# Fitting a minibinder to a DUF5615 domain-containing protein

The binder covers a surface of its target, a DUF5615 domain-containing protein, where a helix bearing acidic and aromatic side chains lies beside strands that mix arginines with hydrophobic residues. Loops border the site, and the 66-residue minibinder lays two helices across it.

Target sequence: MTLFLLDENLSPHLAIWLRHLGYAAKVARETNLKGRSDEDVVRWAQKHKAVILTSDLDFGEFFYGKSLGAFGVIILRSRSQGIDSFKKILKTLHAGKVLKDKRLISSLLVADENNYRWRKFNIE

Starting binder: QSMTFSRLAREISDRGLRSPNHEAANDLLLDLIELAARKRLASGSSEPVEMSAEEVARFRRKAAAI

In silico complex, binder last:
């Protein structure tokens, strides 16, 4: 069962909705990550084998960071930035069995309502 | 005109969300992210990554072609 760690900027209702789909989900403020650096969020995710959900593109740069090692992140791209848009993106990934892929914990995904793209850590 | 990775990435992302070719737009955004990460690795710096004027122009051209 995939565990998701939701960035502080994402609605807690999205976590509840993911749990209804059969995934484990936590919001960063629920994990004592409040006010912690993005690096601390990545380290927490690595320790707990969680995939980070965020709308912040700066996490993508951390993905290639040498000192942090492999981690998983899905960057959600939406014009509205609304929960219904984010649910639509995640529903599509769920239907495609992307959210259950064990390689997510070492991958960077960029997704919008219509498409997603995938990069694996340490791709040649 | 140079700018930070974060500013260019937001611009490219926002433009891509308005493009009919979301596949190419997401690929372009990932290319930009990877370039920024390689520049940070090469510099070893924790400072914001600067995208050169040439890099900015290149990504803007690619975005316009989508």

Nothing here comes from an assay: all structures and effects on binding are computed predictions. Each mutant is built on the running best, beginning with the starting binder.

## Leu17Trp

Is Leu17Trp likely to make the binder stickier toward the target? No, predicted binding is about the same. In the binder's first helix, tryptophan rests against target Arg77, Ser78, Arg79 and Asp112, just as leucine does. The larger ring finds no new partner, and leucine stays.

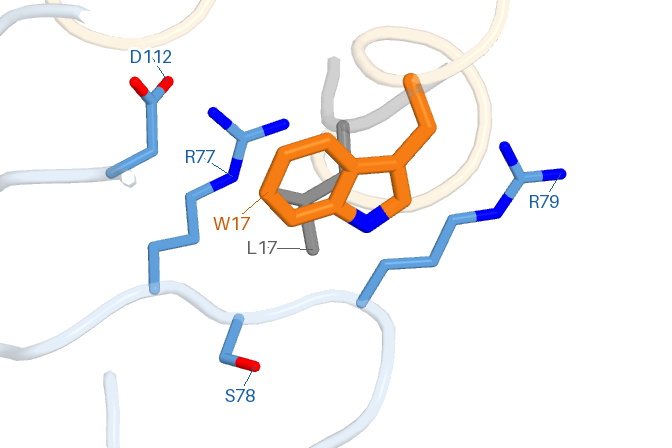
Leu17Trp, with the old side chain gray, the new one orange, and target Arg77, Ser78, Arg79 and Asp112 blue. The close-ups each come from a single predicted structure, whose polar contacts are dashed; the description keeps to bonds found in a majority of the models.

## Leu41Ile

Would Leu41Ile help or hurt the interaction? Neither, really, in the prediction. Leucine at this spot in the binder's second helix has no lasting target contact, and isoleucine only grazes target Tyr64. The change is not kept.

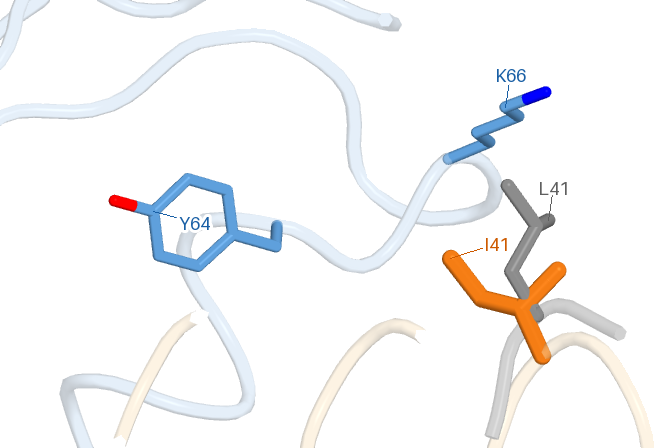
Leu41Ile with target Tyr64 and Lys66.

## Glu23Gln + Ala25Phe

Should Glu23Gln + Ala25Phe be avoided? No, it boosts predicted binding and becomes the running best. Binder position 23 gives up its salt bridge to target Arg117, but the neutral glutamine still lies against that arginine and also reaches target Asn115. Neither residue at binder position 25 holds a target contact. The contacts do not clearly explain the gain, and either change could be responsible.

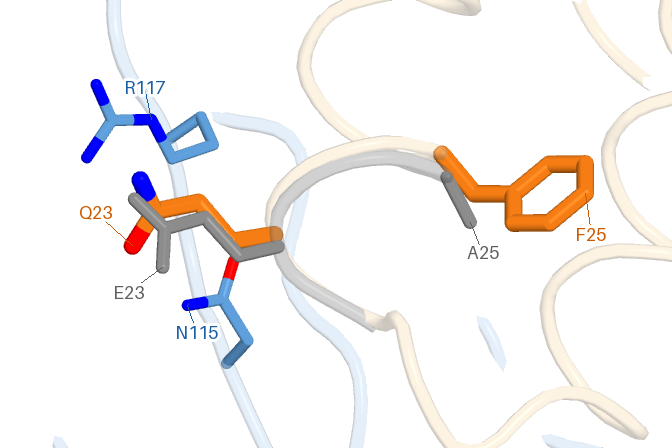
Glu23Gln + Ala25Phe with target Asn115 and Arg117.

## Ala37Ser

If the running best acquires Ala37Ser, which way would binding move? Upward, the prediction says, so serine is carried forward. Alanine nestles against target Glu61 and Tyr64; serine preserves that fit and hydrogen-bonds to the backbone of both. A small hydroxyl seems well suited to a place where the target's main chain is so close.

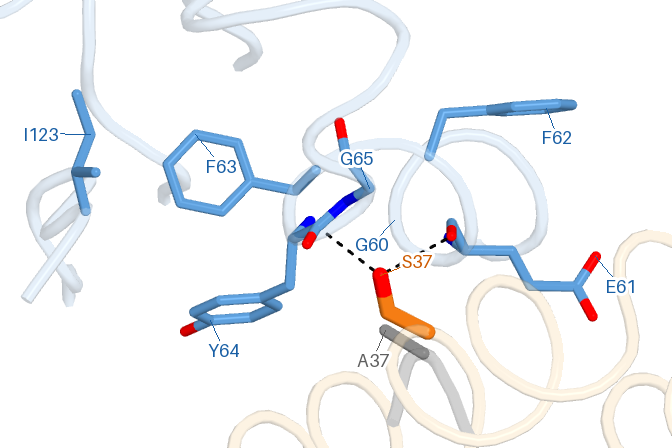
Ala37Ser with the target stretch from Gly60 to Gly65.

## Arg18Gln + Arg40Ile

In what direction, if any, would Arg18Gln + Arg40Ile move binding? Downward, as modelled, so the pair is dropped. Binder position 18 only brushes target Arg79 either way. Isoleucine at 40 still touches target Glu61, but loses arginine's salt bridge to it and the contact with target Phe62. The missing charge pair is a plausible cause, though it is not isolated.

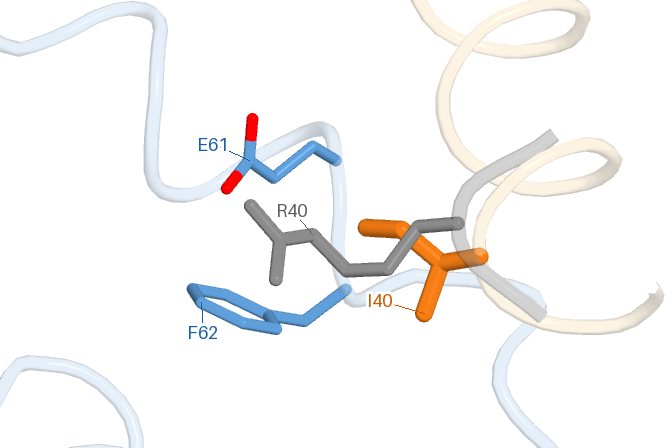
Arg40Ile with target Glu61 and Phe62.

## Leu17Met + Asn26Arg

Will the target be bound less tightly after Leu17Met + Asn26Arg? Yes, far less tightly by prediction, and neither change is kept. Beforehand, binder Leu17 covers target residues 77 to 79, while binder Asn26 hydrogen-bonds to target Arg77, Asp112 and Asn115. The mutant cannot be placed reliably, so its contacts are unknown. A long, positive side chain beside target Arg77 may disrupt that network.

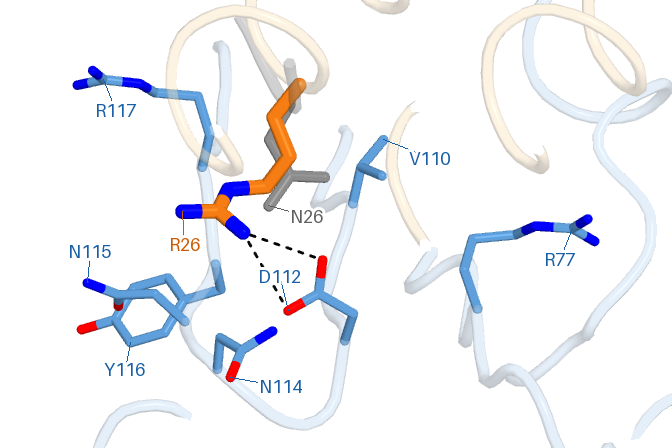
Asn26Arg with target Arg77, Asp112, Asn115 and their neighbours.

## Ala9Leu

Is Ala9Leu likely to make the binder stickier? No, it is predicted to be less sticky, so alanine stays. Both side chains touch target Leu57 from the first helix. Elsewhere, binder His22 gains a hydrogen bond to target Asp112, while binder Arg40 loses its packing against target Glu61. The extra bulk may nudge the helices out of position.

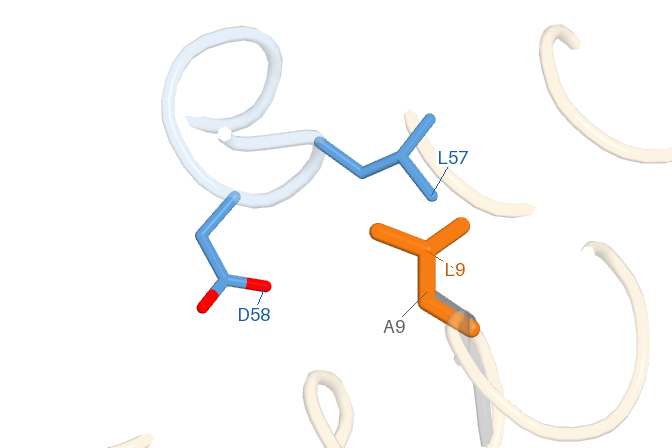
Ala9Leu with target Leu57 and Asp58.

## Ala36Tyr + Arg40Lys

Would Ala36Tyr + Arg40Lys help or hurt? Neither, by computation, and the running best stands. Tyrosine leans on target Glu61, which alanine hardly reaches, while binder Phe5 loses contact with it. Lysine keeps the salt bridge to that glutamate but no longer touches target Phe62. This suggests that positive charge at binder position 40 matters more than arginine's shape.

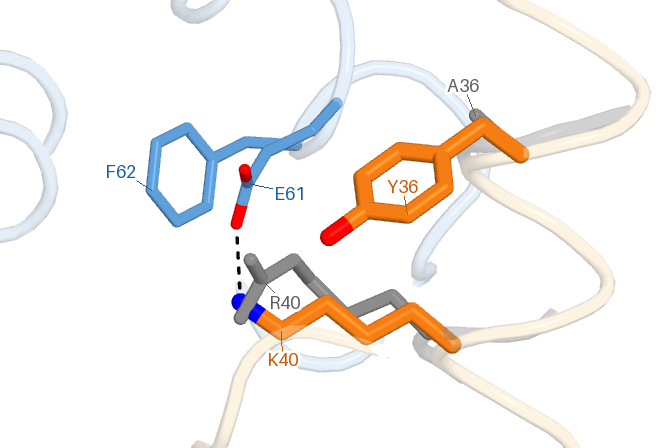
Ala36Tyr + Arg40Lys with target Glu61 and Phe62.

## Leu17Ala + His22Gln

Should Leu17Ala + His22Gln be avoided? Yes, predicted binding drops sharply. Alanine gives up leucine's packing across target residues 77 to 79, offering just a backbone hydrogen bond to Arg79. Glutamine trades histidine's target partners, Asn114 and Asn115, for Arg77 and Asp112, and binder Asn26 loses a hydrogen bond to target Asn115. Both changes may contribute, and both are discarded.

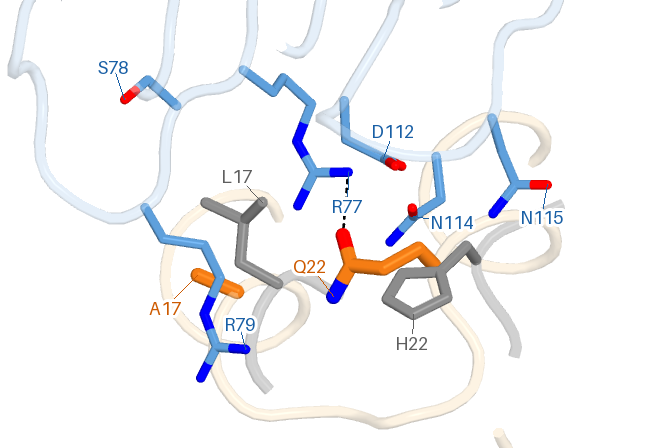
Leu17Ala + His22Gln with target Arg77, Arg79, Asp112, Asn114 and Asn115.

## Ser13Ile + Ser37Met

Suppose the running best acquires Ser13Ile + Ser37Met: where would binding go? Steeply downward, in the prediction, so both serines remain. Binder Ser13 hydrogen-bonds to target Arg77, and binder Ser37 to the backbone of target Glu61 and Tyr64. No trustworthy arrangement emerges for the mutant. Both replacements are larger and lack a hydroxyl, so crowding and lost hydrogen bonds are reasonable suspects.

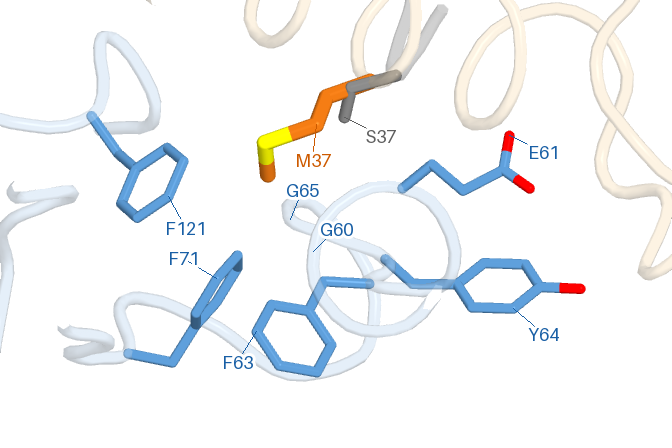
Ser37Met with target Gly60, Glu61, Phe63, Tyr64 and nearby residues.

## Asn26His + Asp31Ser

Which way, if any, would Asn26His + Asp31Ser move binding? Far downward, as computed, and the pair is set aside. Histidine retains hydrogen bonds to target Asp112 and Asn115 but loses the one to Arg77. Serine forfeits aspartate's salt bridge to target Arg119. Other contacts appear, including a salt bridge from binder Asp14 to target Arg77, but apparently cannot compensate.

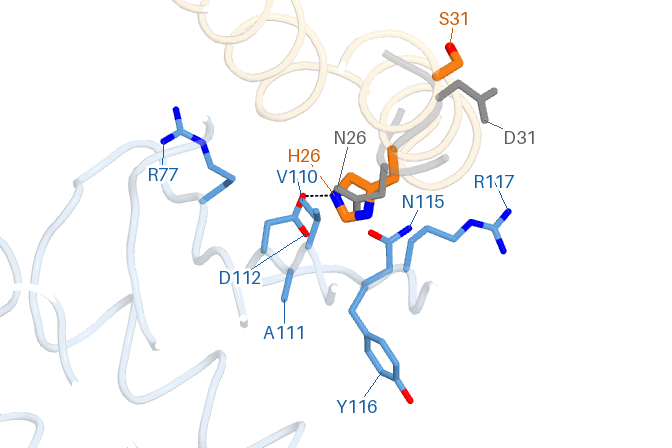
Asn26His + Asp31Ser with target Arg77, Asp112, Asn115 and Arg117.

## Ala9Ser + Leu41Glu

Will the target be held less tightly after Ala9Ser + Leu41Glu? No, tighter binding is predicted, making this the running best. Serine touches target Leu57 as alanine does. Glutamate keeps the contact that leucine now makes with target Gly65 and adds hydrogen bonds to the backbone and side chain of target Ser67. These bonds to the loop could explain the gain, although serine's share is unknown.

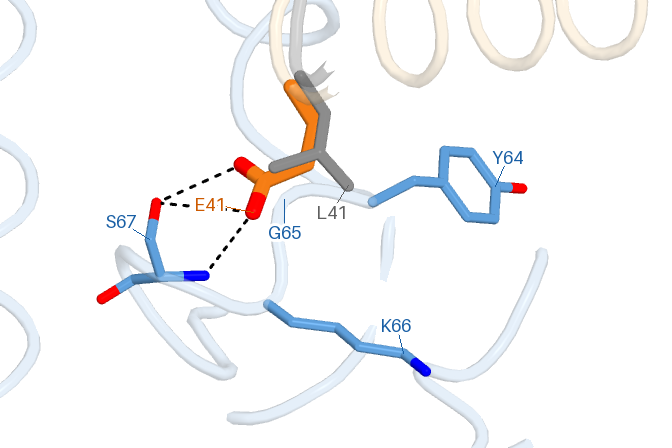
Leu41Glu with target Tyr64, Gly65, Lys66 and Ser67.

## Leu30Val + Glu41Lys

Is Leu30Val + Glu41Lys likely to give a stickier binder? No, it is expected to be much less sticky and is not kept. Binder Leu30 spans target Leu108, Val110, Arg117, Trp118 and Arg119; the shorter valine reaches only Val110 and Arg119. Lysine loses glutamate's hydrogen bonds to target Ser67. Either loss could matter.

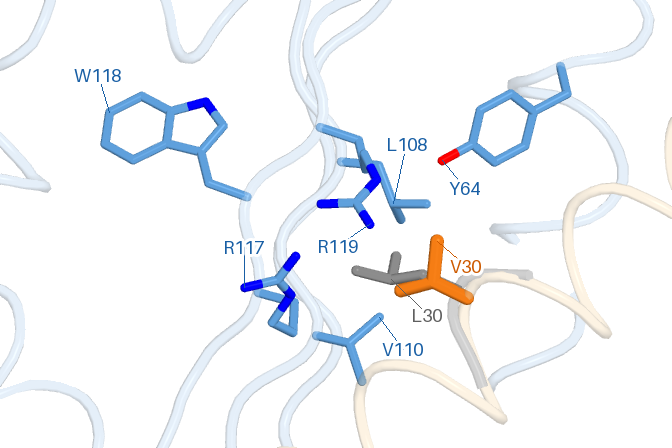
Leu30Val with target Leu108, Val110 and Arg117 to Arg119.

## Leu17Ala + Leu30Ile

Would Leu17Ala + Leu30Ile help or hurt? It hurts modelled binding, so both leucines stay. Alanine touches only target Arg79, and isoleucine misses target Leu108 and Trp118. Isoleucine matches leucine in size but branches closer to the backbone, so shape may count here, though the alanine could also explain the decline.

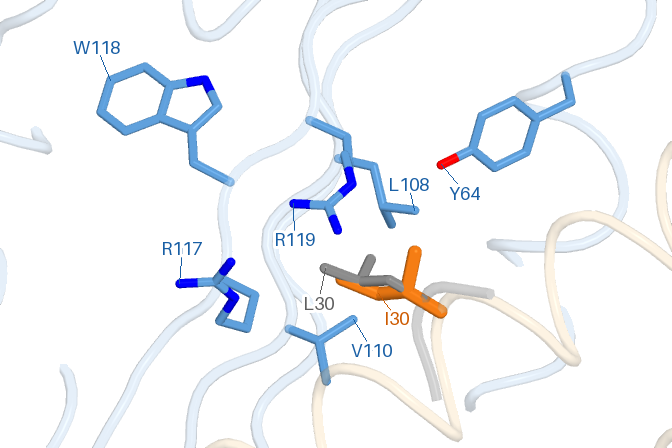
Leu30Ile with target Leu108, Val110 and Arg117 to Arg119.

## Phe5Tyr + Val49Ala

Were the running best to acquire Phe5Tyr + Val49Ala, where would binding move? Probably nowhere; the prediction stays flat. Tyrosine keeps the contact with target Glu61 and adds packing and a backbone hydrogen bond at target Leu57. In a binder loop, alanine swaps valine's packing against target Glu61 for a hydrogen bond from its own backbone. The new contacts bring no clear benefit, and neither change is adopted.

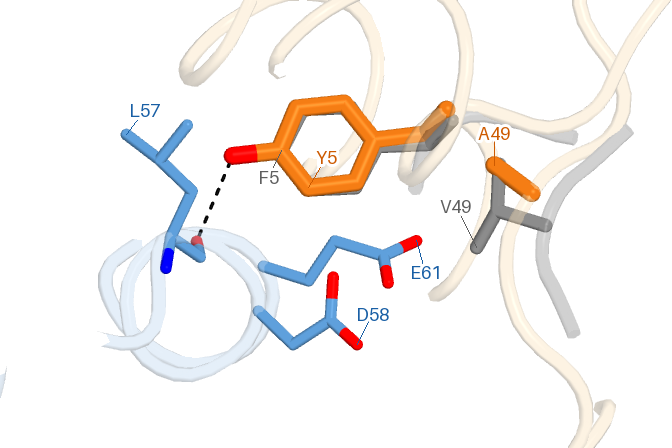
Phe5Tyr + Val49Ala with target Leu57, Asp58 and Glu61.

## Leu30Pro + Asp31Asn

Should Leu30Pro + Asp31Asn be avoided? Yes, computed binding falls a long way, and the running best is unchanged. Of leucine's target partners, proline retains only Arg119, and it also tends to distort helices. Asparagine reduces the salt bridge with that arginine to a hydrogen bond. Packing and charge pairing probably both suffer.

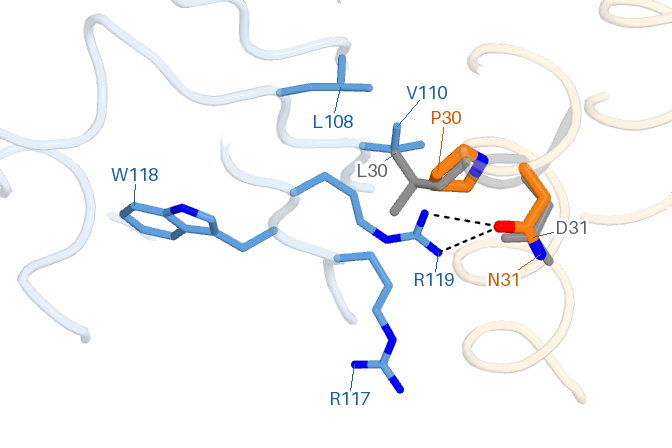
Leu30Pro + Asp31Asn with target Leu108, Val110 and Arg117 to Arg119.

## Gln23Asn + Glu34Ala

In what direction, if any, would Gln23Asn + Glu34Ala shift binding? Downward, by prediction, so the pair is left behind. Asparagine hydrogen-bonds to target Asn115 where glutamine packs against it, while binder Asn26 loses its own bonds to that residue. Alanine still touches target Tyr64 but lacks glutamate's salt bridge to target Arg119. Either disturbance may be responsible.

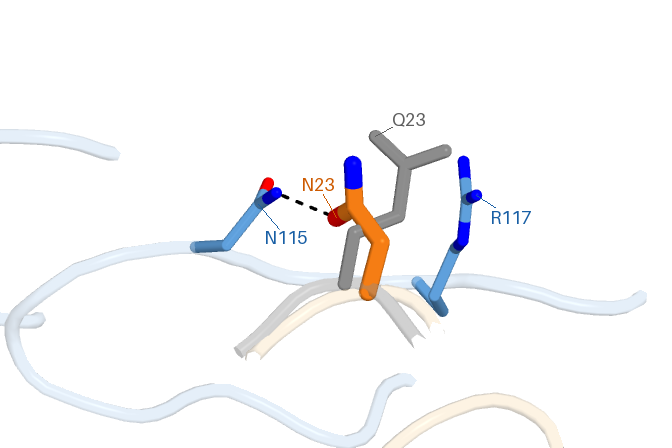
Gln23Asn with target Asn115 and Arg117.

## What this target wants from a binder

The best design overall carries Ala9Ser + Glu23Gln + Ala25Phe + Ala37Ser + Leu41Glu and is predicted to bind far better than the start.

Final binder: QSMTFSRLSREISDRGLRSPNHQAFNDLLLDLIELASRKREASGSSEPVEMSAEEVARFRRKAAAI

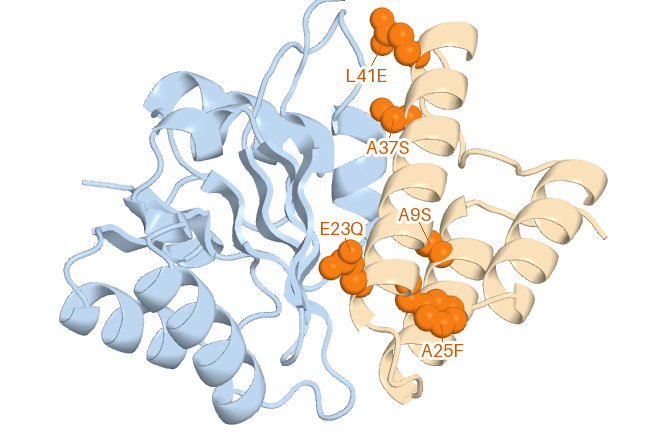
The final complex, with the target pale blue, the binder pale orange and the side chains that differ from the start as orange spheres.

Over the target's strands and adjoining loops, the predictions favor leucine at binder position 30 and a sizeable hydrophobic side chain at 17. Around these, they favor binder Ser13, His22, Gln23 and Asn26, which meet target Arg77 and the region around Asn115, and acidic residues at binder positions 31 and 34 facing target Arg119.

Along the target's helix and the following loop, they favor serine at binder position 37 for bonding to the backbone, a positive charge at 40 for target Glu61, glutamate at 41 for target Ser67, and a small residue at 9. Only the gain from Ser37 is isolated; most other preferences are inferred from paired changes.

The predictions weigh against bulk at binder positions 9, 13, 26 and 37, alanine at 17, proline or early branching at 30, and removing the charges that pair with target Glu61 and Arg119.